The target was a DUF7674 domain-containing protein.

Target sequence: MKNNNWTNLVDGKMNPNEYYSEMITEFPILKNEIENEEPEMVHFRMEIFSSYNIEQIKTKKHSELKRCFEFQESRIEKLNHELINAMNVSYCESLLLGECAKEMADIKELMTPKLKRFYEEYGKYYEELTKS

Starting minibinder sequence: DDDEDDDELEKEIKKTIAAIVRFSKRLKRLAKYLIKAYKEGEEDDESTKRVAEDFEDEAKEFGLLVDRLIKLIN

The two are predicted to dock like this:
């Protein structure tokens, strides 16, 4: 791999069940929404969290937003393959291309360091996927 | 209440359709990448293998979303 920013992550051992269980513990307001989706809906469950993040951006609740970023930061090197994919295409893409896309130039400066790198690497990956 | 139940069903259908659209767009992007990689002899690159795994994961969930929609409209 020549550019390792977007494809060089080593799969960790945290599985989706562990990840979403920890998310519900940290963000109990999301419990019902997450549990309403089947456990196999790894990407869709991640979209629930990205929507929560986007709501904090829209309502300028930066303290809660930073808590969301910290949740991801502490786990980003532990994620298994399924979660890494969901982080890319369901979390980062939602931020990059969603309704808060224009705010992200400022908002990414609130991200924790590993998460910010992951997010910026997804941007490069997206450009590679969509060029031409 | 019957009106509330119909509203919840309609909302769930719309949410599922929106998710299907999002997943289909991502699958198309991943497929284009994989096709290009195969044409360029890069099928064994680690990045190509990662994208193929991502495609498989997304395709599985896409199928579950389609199954859900079918149940909701029947």
């Amino acid at each position: 791999m020549k550019n390792n920013n977007w494809t060089n992550l080593v799969d960790g051992k945290m599985n989706p069940n562990e990840y979403y269980s920890e998310m519900i513990t940290e963000f109990p307001i999301l419990k019902n929404e997450i549990e309403n989706e089947e456990p196999e809906m790894v990407h869709f469950r991640m979209e629930i969290f990205s929507s929560y993040n986007i709501e904090q951006i829209k309502t300028k609740k930066h303290s809660e937003l930073k808590r969301c970023f910290e949740f991801q930061e502490s786990r980003i090197e532990k994620l298994n393959h399924e979660l890494i994919n969901a982080m890319n295409v369901s979390y980062c893409e939602s931020l990059l291309l969603g309704e808060c896309a224009k705010e992200m130039a400022d908002i990414k400066e609130l991200m924790t360091p590993k998460l910010k790198r992951f997010y910026e690497e997804y941007g490069k990956y997206y450009e590679e996927l969509t060029k031409s | 209440d019957d009106d509330e139940d119909d509203d919840e069903l309609e909302k769930e259908i719309k949410k599922t359709i929106a998710a299907i659209v999002r997943f289909s767009k991502r699958l198309k992007r991943l497929a284009k990448y994989l096709i290009k990689a195969y044409k360029e002899g890069e099928e064994d690159d680690e990045s190509t293998k990662r994208v193929a795994e991502d495609f498989e994961d997304e395709a599985k969930e896409f199928g579950l979303l389609v199954d859900r929609l079918i149940k909701l409209i029947n």

All structures and outcomes described here were predicted by computation rather than measured.

## Step 1: D57L

Against the starting design, D57L was predicted to leave binding about the same. Asp57, on the binder's second helix, had hydrogen bonded to target His81, whereas leucine rested against target Glu82. The exchange appeared to be an even one, and the starting design remained the running best.

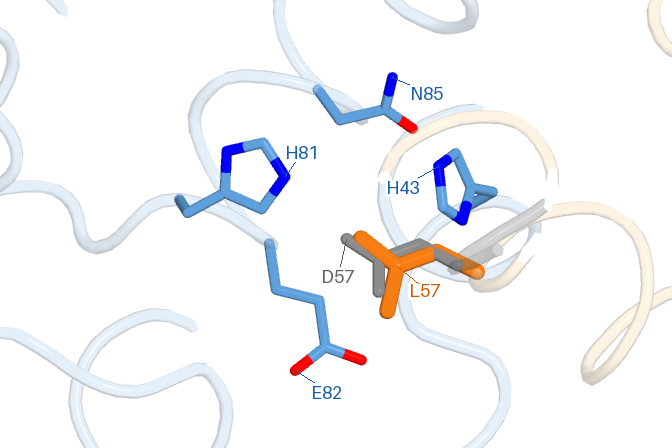
D57L, with the old side chain in gray, the new one in orange, and target His43, His81, Glu82 and Asn85 in blue. These views use one predicted model apiece and draw its polar contacts as dashes; the discussion ignores those that don't recur across predictions.

## Step 2: F23L

With F23L, the target was expected to be held more weakly. Phe23, on the binder's first helix, had lain against target His43. The variant could not be placed reliably, so a need for the aromatic ring could only be inferred. Phenylalanine was retained.

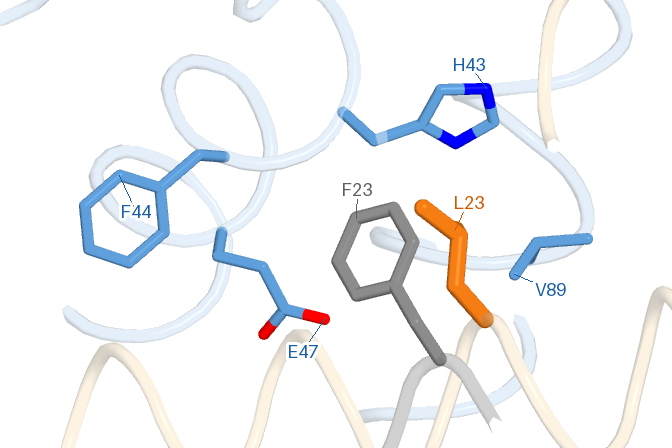
F23L, with target His43, Phe44, Glu47 and Val89.

## Step 3: R22F

The binder carrying R22F far outperformed the running best in predicted binding. Arg22, on its first helix, had formed a salt bridge with target Glu47; phenylalanine instead lay against target Val89 and Glu93.

Its neighbours rearranged as well. Binder Phe23 reached target Val89, and binder Arg26 left target Glu47 for a salt bridge with Glu93 and a hydrogen bond to Tyr122. Binder Arg29 lost target Glu93 and Tyr126. The gain plausibly came from covering the nonpolar valine while giving Arg26 better partners. R22F was carried forward.

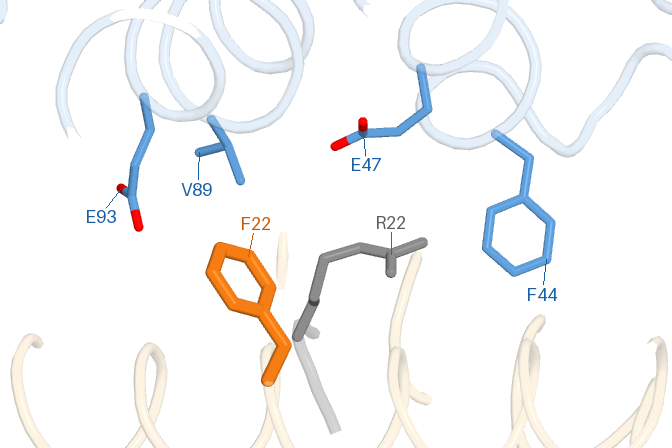
R22F, with target Phe44, Glu47, Val89 and Glu93.

## Step 4: R50A

Predicted binding under R50A was severely impaired. Arg50, on the binder's second helix, had leaned on target Leu9, which alanine was probably too short to reach, although no dependable model of the complex emerged to confirm this. The mutation was discarded.

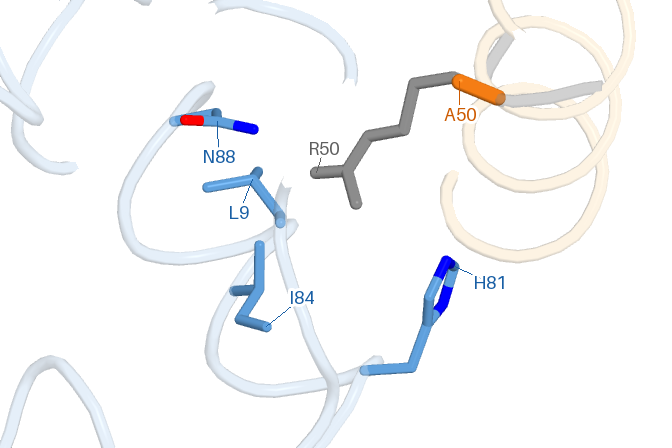
R50A laid onto the earlier design's pose, with target Leu9, His81, Ile84 and Asn88.

## Step 5: A19M/L65F

Against the running best, A19M/L65F was predicted to give a far poorer binder. Met19 on its first helix still met target Phe44, and Phe65 on its second still met target Met41 and Phe44. Elsewhere, binder Arg29 traded target Thr130 for Glu93, and binder Arg50 and Asp57 lost target Leu9 and Asn85, respectively. Extra bulk around Phe44 may have displaced the helices, but neither mutation was tested alone. The pair was dropped.

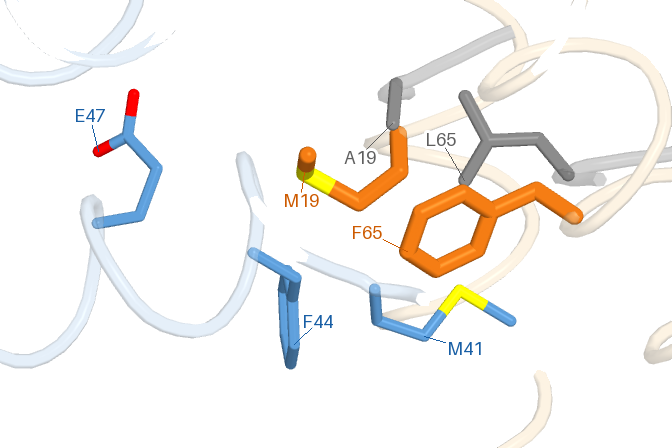
A19M/L65F, with target Met41, Phe44 and Glu47.

## Step 6: Y33F/E53I

With Y33F/E53I, the target was expected to be held more tightly. On the binder's first helix, Tyr33 had touched target Glu128 and Leu129, and phenylalanine kept only the leucine. On the second, isoleucine gave up the hydrogen bond from Glu53 to target His81 but stayed against that residue. Both sites may have suited a less polar side chain, though the credit could not be divided. Both mutations entered the running best.

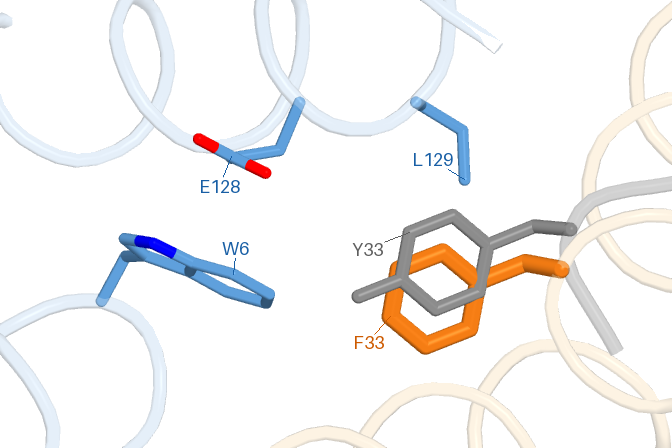
Y33F, with target Trp6, Glu128 and Leu129.

## Step 7: R26Y/E61Q

The binder carrying R26Y/E61Q fell far short of the running best in modelled binding. Its Tyr26 remained against target Val89 but lacked arginine's bonds to target Glu93 and Tyr122. On the second helix, Gln61 kept glutamate's hydrogen bond to target His43 and added one to the backbone of target Glu40.

Among other shifts, binder Arg29 took over target Glu93, while binder Val51 and Asp54 lost their links to target Tyr125 and Asn85, respectively. Removal of Arg26 was a plausible cause, though this step did not isolate it. Neither mutation was kept.

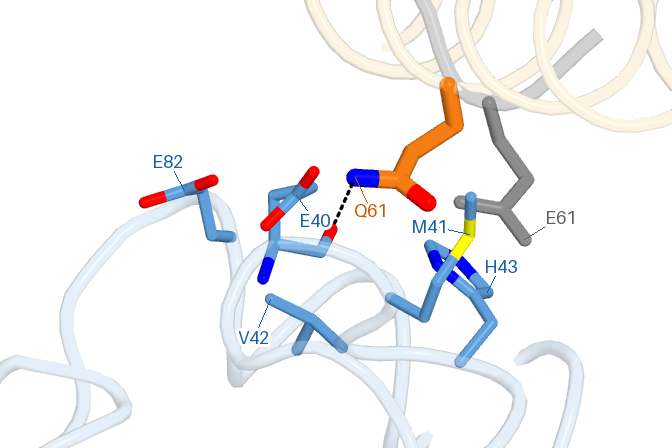
E61Q, with target Glu40, Met41, Val42, His43 and Glu82.

## Step 8: R26F/L64R

Computed binding under R26F/L64R was greatly weakened. Phenylalanine could not supply the polar bonds of binder Arg26, and L64R put a charge where the second helix had rested on target Glu40 and Met41. Either might have mattered, but the variant's position on the target was too uncertain to tell. The running best stood.

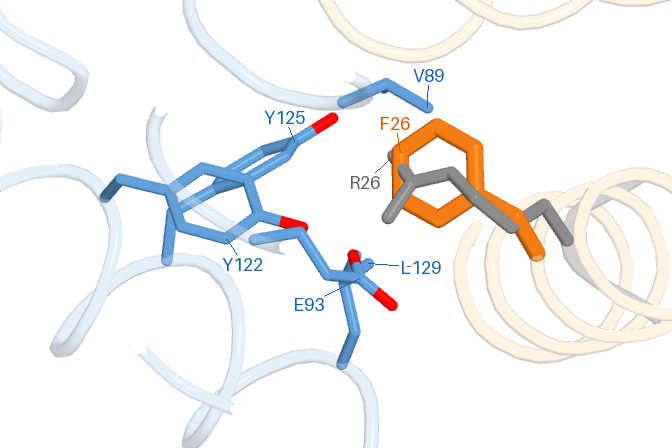
R26F, with target Val89, Glu93, Tyr122, Tyr125 and Leu129.

## Step 9: F23Y/R29Q

Relative to the running best, F23Y/R29Q was predicted to leave a much weaker binder. Its Tyr23 retained target His43 and Val89, while position 29, also on the first helix, moved from target Thr130 to Leu129. Binder Asp54 no longer lay against target Tyr125. These modest changes did not explain so large a loss, although burying the new hydroxyl may have been costly. The pair was set aside.

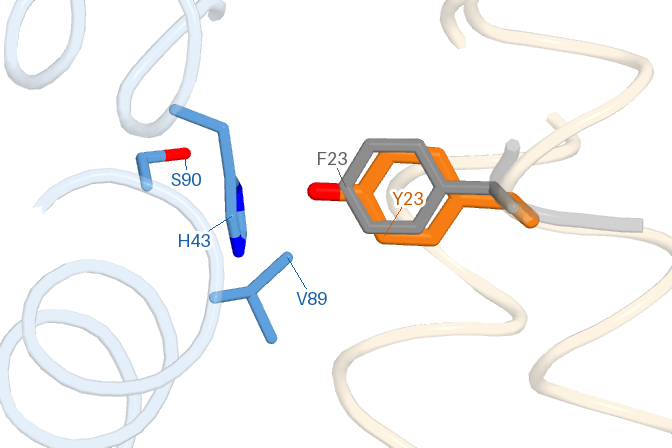
F23Y, with target His43, Val89 and Ser90.

## Step 10: R50A

With R50A, now in the background containing Y33F/E53I, the target was again expected to be held far more weakly. Binder Arg50 had only grazed target Trp6, Thr7, Leu9 and Ile84, and alanine brushed Thr7 alone. Binder Asp54 also lost its close fit against target Tyr125. Such light contacts hardly accounted for the effect, but its recurrence suggested a role for the arginine, which was retained.

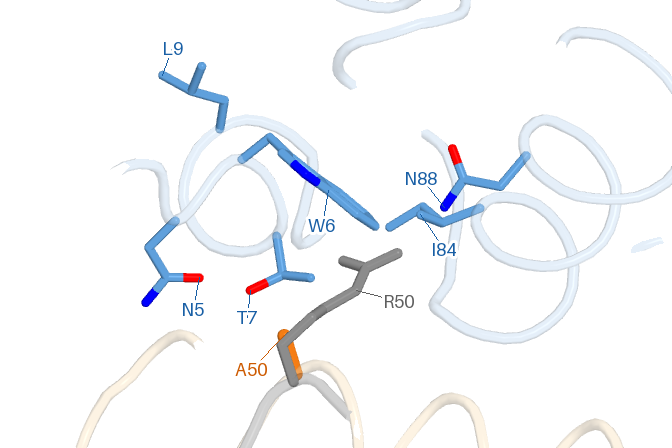
R50A, with target Trp6, Thr7, Leu9 and Ile84.

## Step 11: D54H/L65M

The binder carrying D54H/L65M underperformed the running best by a wide margin in the predictions. On its second helix, Asp54 had hydrogen bonded to target Asn85 and Tyr125, and Leu65 had nestled against target Met41 and Phe44. The bulkier histidine may have disrupted those hydrogen bonds, but without a reliable structure or separate variants the cause stayed open. Both mutations were rejected.

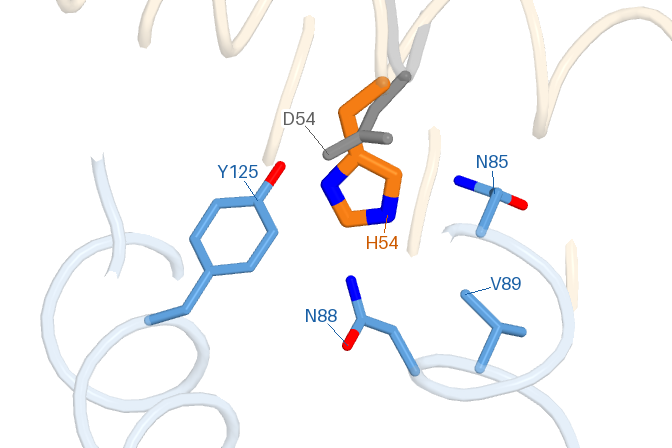
D54H laid onto the earlier design's pose, with target Asn85, Asn88, Val89 and Tyr125.

## Step 12: A19F/L65F

Modelled binding under A19F/L65F was strongly impaired. Binder Ala19 had touched only target Phe44, whereas phenylalanine also reached His43 and Glu47. Binder Phe65 kept target Phe44 but lost Met41. Binder Asp54 and Glu61 lost hydrogen bonds to target Asn85 and His43, respectively, and binder Val51 left target Tyr125. As in step 5, enlarging both positions seemed to unsettle distant contacts, and the pair was not kept.

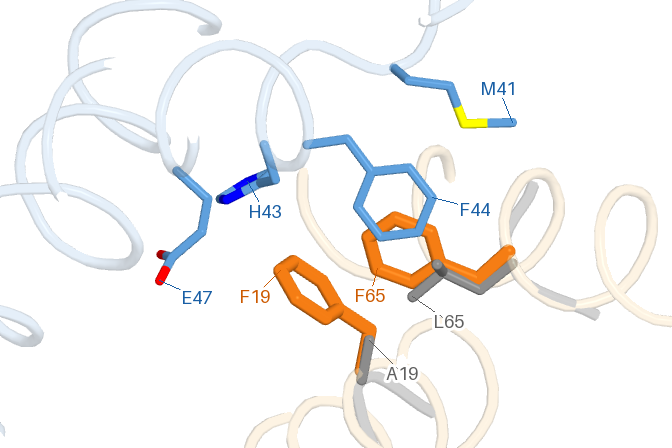
A19F/L65F, with target Met41, His43, Phe44 and Glu47.

## Step 13: E61Y

Against the running best, E61Y was predicted to yield a better binder. Its Glu61 had engaged only target His43. Tyrosine spread across target Met41, Val42 and His43 and hydrogen bonded to the backbone of His43 and Phe44. A ring tipped with a hydroxyl probably suited this mixture of nonpolar surface and accessible backbone.

The gain came despite the loss of contacts from binder Lys32, Lys60 and Leu65 to target Ser132, Glu82 and Met41, respectively. E61Y was carried forward.

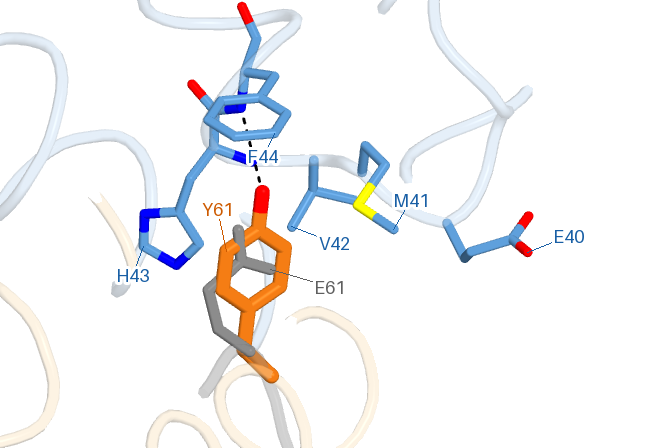
E61Y, with target Glu40, Met41, Val42, His43 and Phe44.

## Step 14: R29M

With R29M, the target was expected to be held about as tightly. Binder Arg29 had rested on target Thr130, while methionine only skimmed Tyr126 and Thr130. Binder Lys32 and Arg50 gained hydrogen bonds to the target backbone at Ser132 and Trp6, respectively. The charge at position 29 thus seemed dispensable here, but the running best was unchanged.

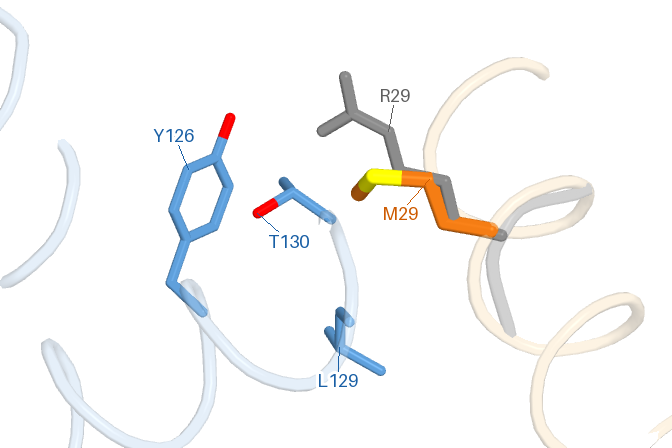
R29M, with target Tyr126, Leu129 and Thr130.

## Step 15: K36N

The binder carrying K36N roughly matched the running best in predicted binding. Neither lysine nor asparagine at this first-helix position made lasting contact with the target, which probably explained the tolerance. The mutation was not adopted.

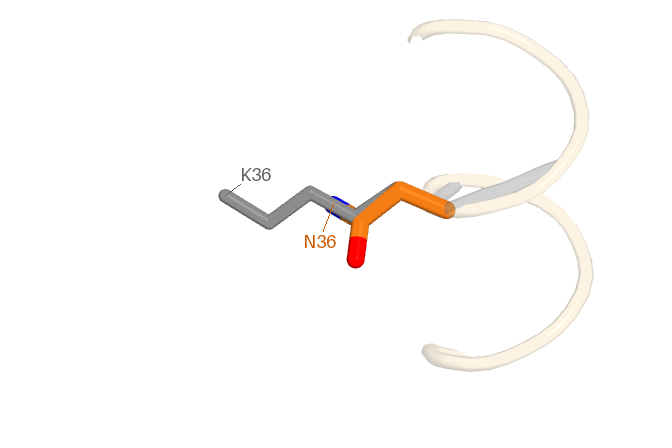
K36N, with no target residue near enough to be drawn.

## Step 16: K49Q

Computed binding under K49Q was essentially preserved. Position 49, on the binder's second helix, had no persistent target partner before or after. Binder Arg50 gained a hydrogen bond to the backbone of target Trp6, and binder Ile53 reached target Leu9, without evident benefit. Lysine stayed.

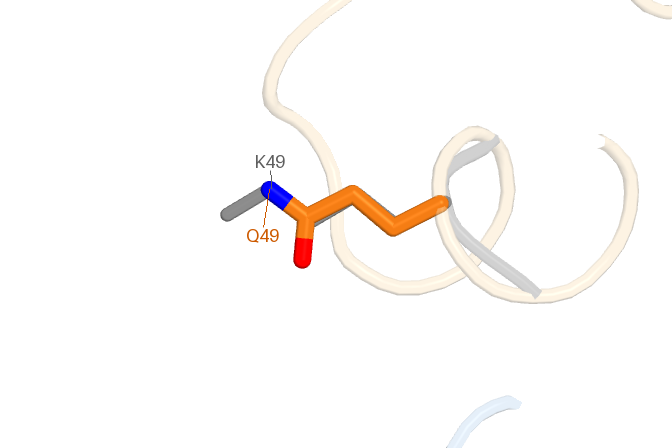
K49Q, with no target residue close enough to show.

## Step 17: R26Y

Compared with the running best, R26Y was predicted to leave a far poorer binder. Tyrosine stayed on target Val89 and hydrogen bonded to Tyr125, but forfeited the salt bridge to Glu93 and the hydrogen bond to Tyr122. Binder Val51 and Asp54 no longer rested on target Tyr125, and binder Asp57 lost its bond to target His81. New contacts from binder Phe33 and Glu58 did not compensate.

Tested alone, the mutation suggested that this site needed arginine's charge and flexible reach, consistent with steps 7 and 8. Arg26 was kept.

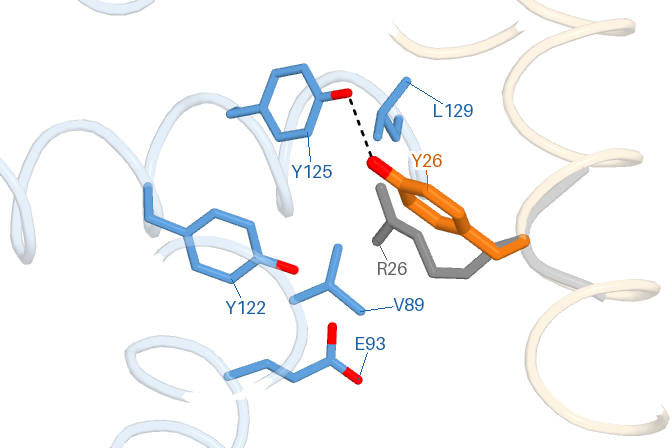
R26Y, with target Val89, Glu93, Tyr122, Tyr125 and Leu129.

## Step 18: I53F

With I53F, the expected hold on the target was about equal. Binder Ile53 had lain against target His81, and phenylalanine also extended to Leu9. Binder Arg29 and Arg50 gained contacts, while binder Phe22 and Asp57 lost target Glu93 and Asn85, respectively. The site apparently accepted a larger nonpolar group without rewarding it, and isoleucine remained.

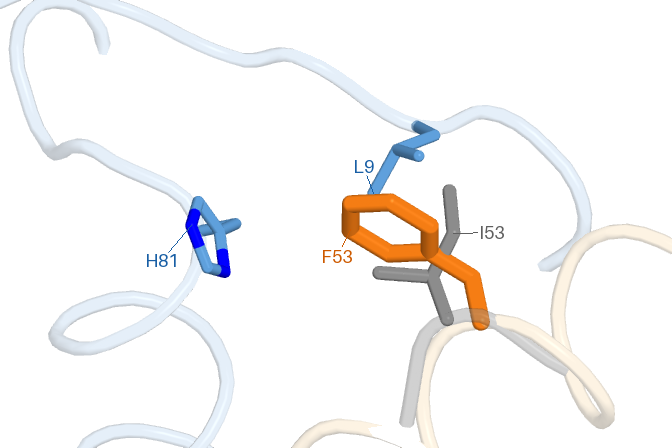
I53F, with target Leu9 and His81.

## Step 19: D1L/V51A

The binder carrying D1L/V51A was about level with the running best in modelled binding. Its first residue, in a loop, made no stable target contact in either form. On its second helix, Val51 had sat against target Trp6 and Tyr125, whereas alanine hydrogen bonded to Tyr125 through its backbone. Among other adjustments, binder Ser47 shifted from target Trp6 to Tyr125, perhaps offsetting the smaller side chain. The pair was not carried forward.

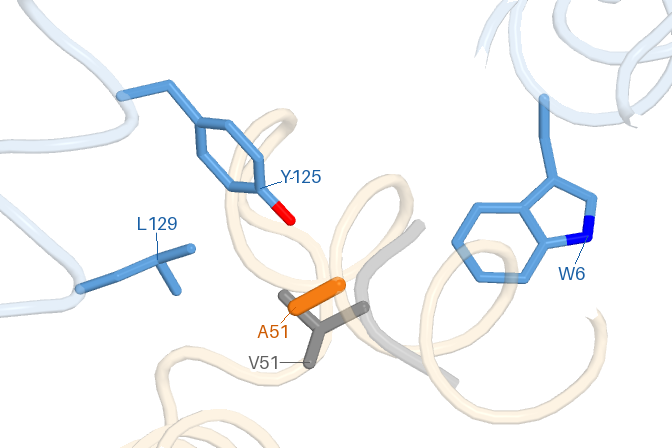
V51A, with target Trp6, Tyr125 and Leu129.

## The final design and the target's preferences

The best design overall carried R22F/Y33F/E53I/E61Y and was predicted to bind far better than the starting design, with a confidently modelled interface.

Final sequence: DDDEDDDELEKEIKKTIAAIVFFSKRLKRLAKFLIKAYKEGEEDDESTKRVAIDFEDEAKYFGLLVDRLIKLIN

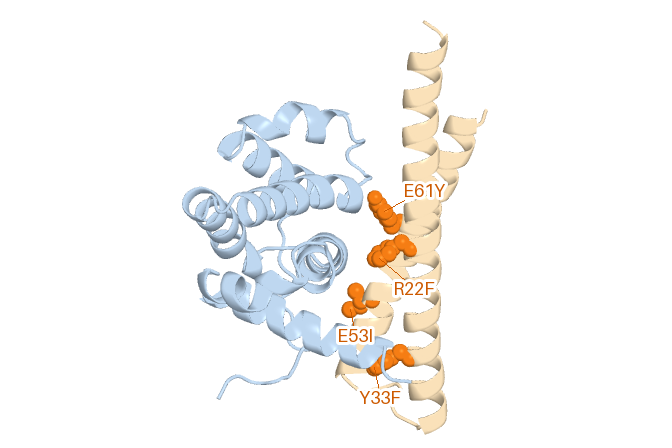
The final complex, with the target in pale blue, the binder in pale orange and the side chains that differ from the start as orange spheres.

On the binder's first helix, the predictions favored phenylalanine at positions 22 and 23, covering target Val89, beside an arginine at 26 that bonded to target Glu93 and Tyr122. On the second, they favored tyrosine at 61, lying along the target from Met41 to Phe44, and arginine at 50, near target Trp6 and Leu9. The nonpolar binder residues Phe33 and Ile53, facing target Leu129 and His81, were favored as a pair. Binder Asp54, hydrogen bonded to target Tyr125, and binder Leu64 also seemed worth preserving, although each was changed only alongside another mutation.

The predictions argued against placing an aromatic residue at binder position 26, shortening Arg50 to alanine, replacing Phe23 with leucine, or enlarging Ala19 and Leu65 together around target Phe44. Binder positions 1, 29, 36, 49, 51 and 57 each tolerated a substitution with little change in predicted binding.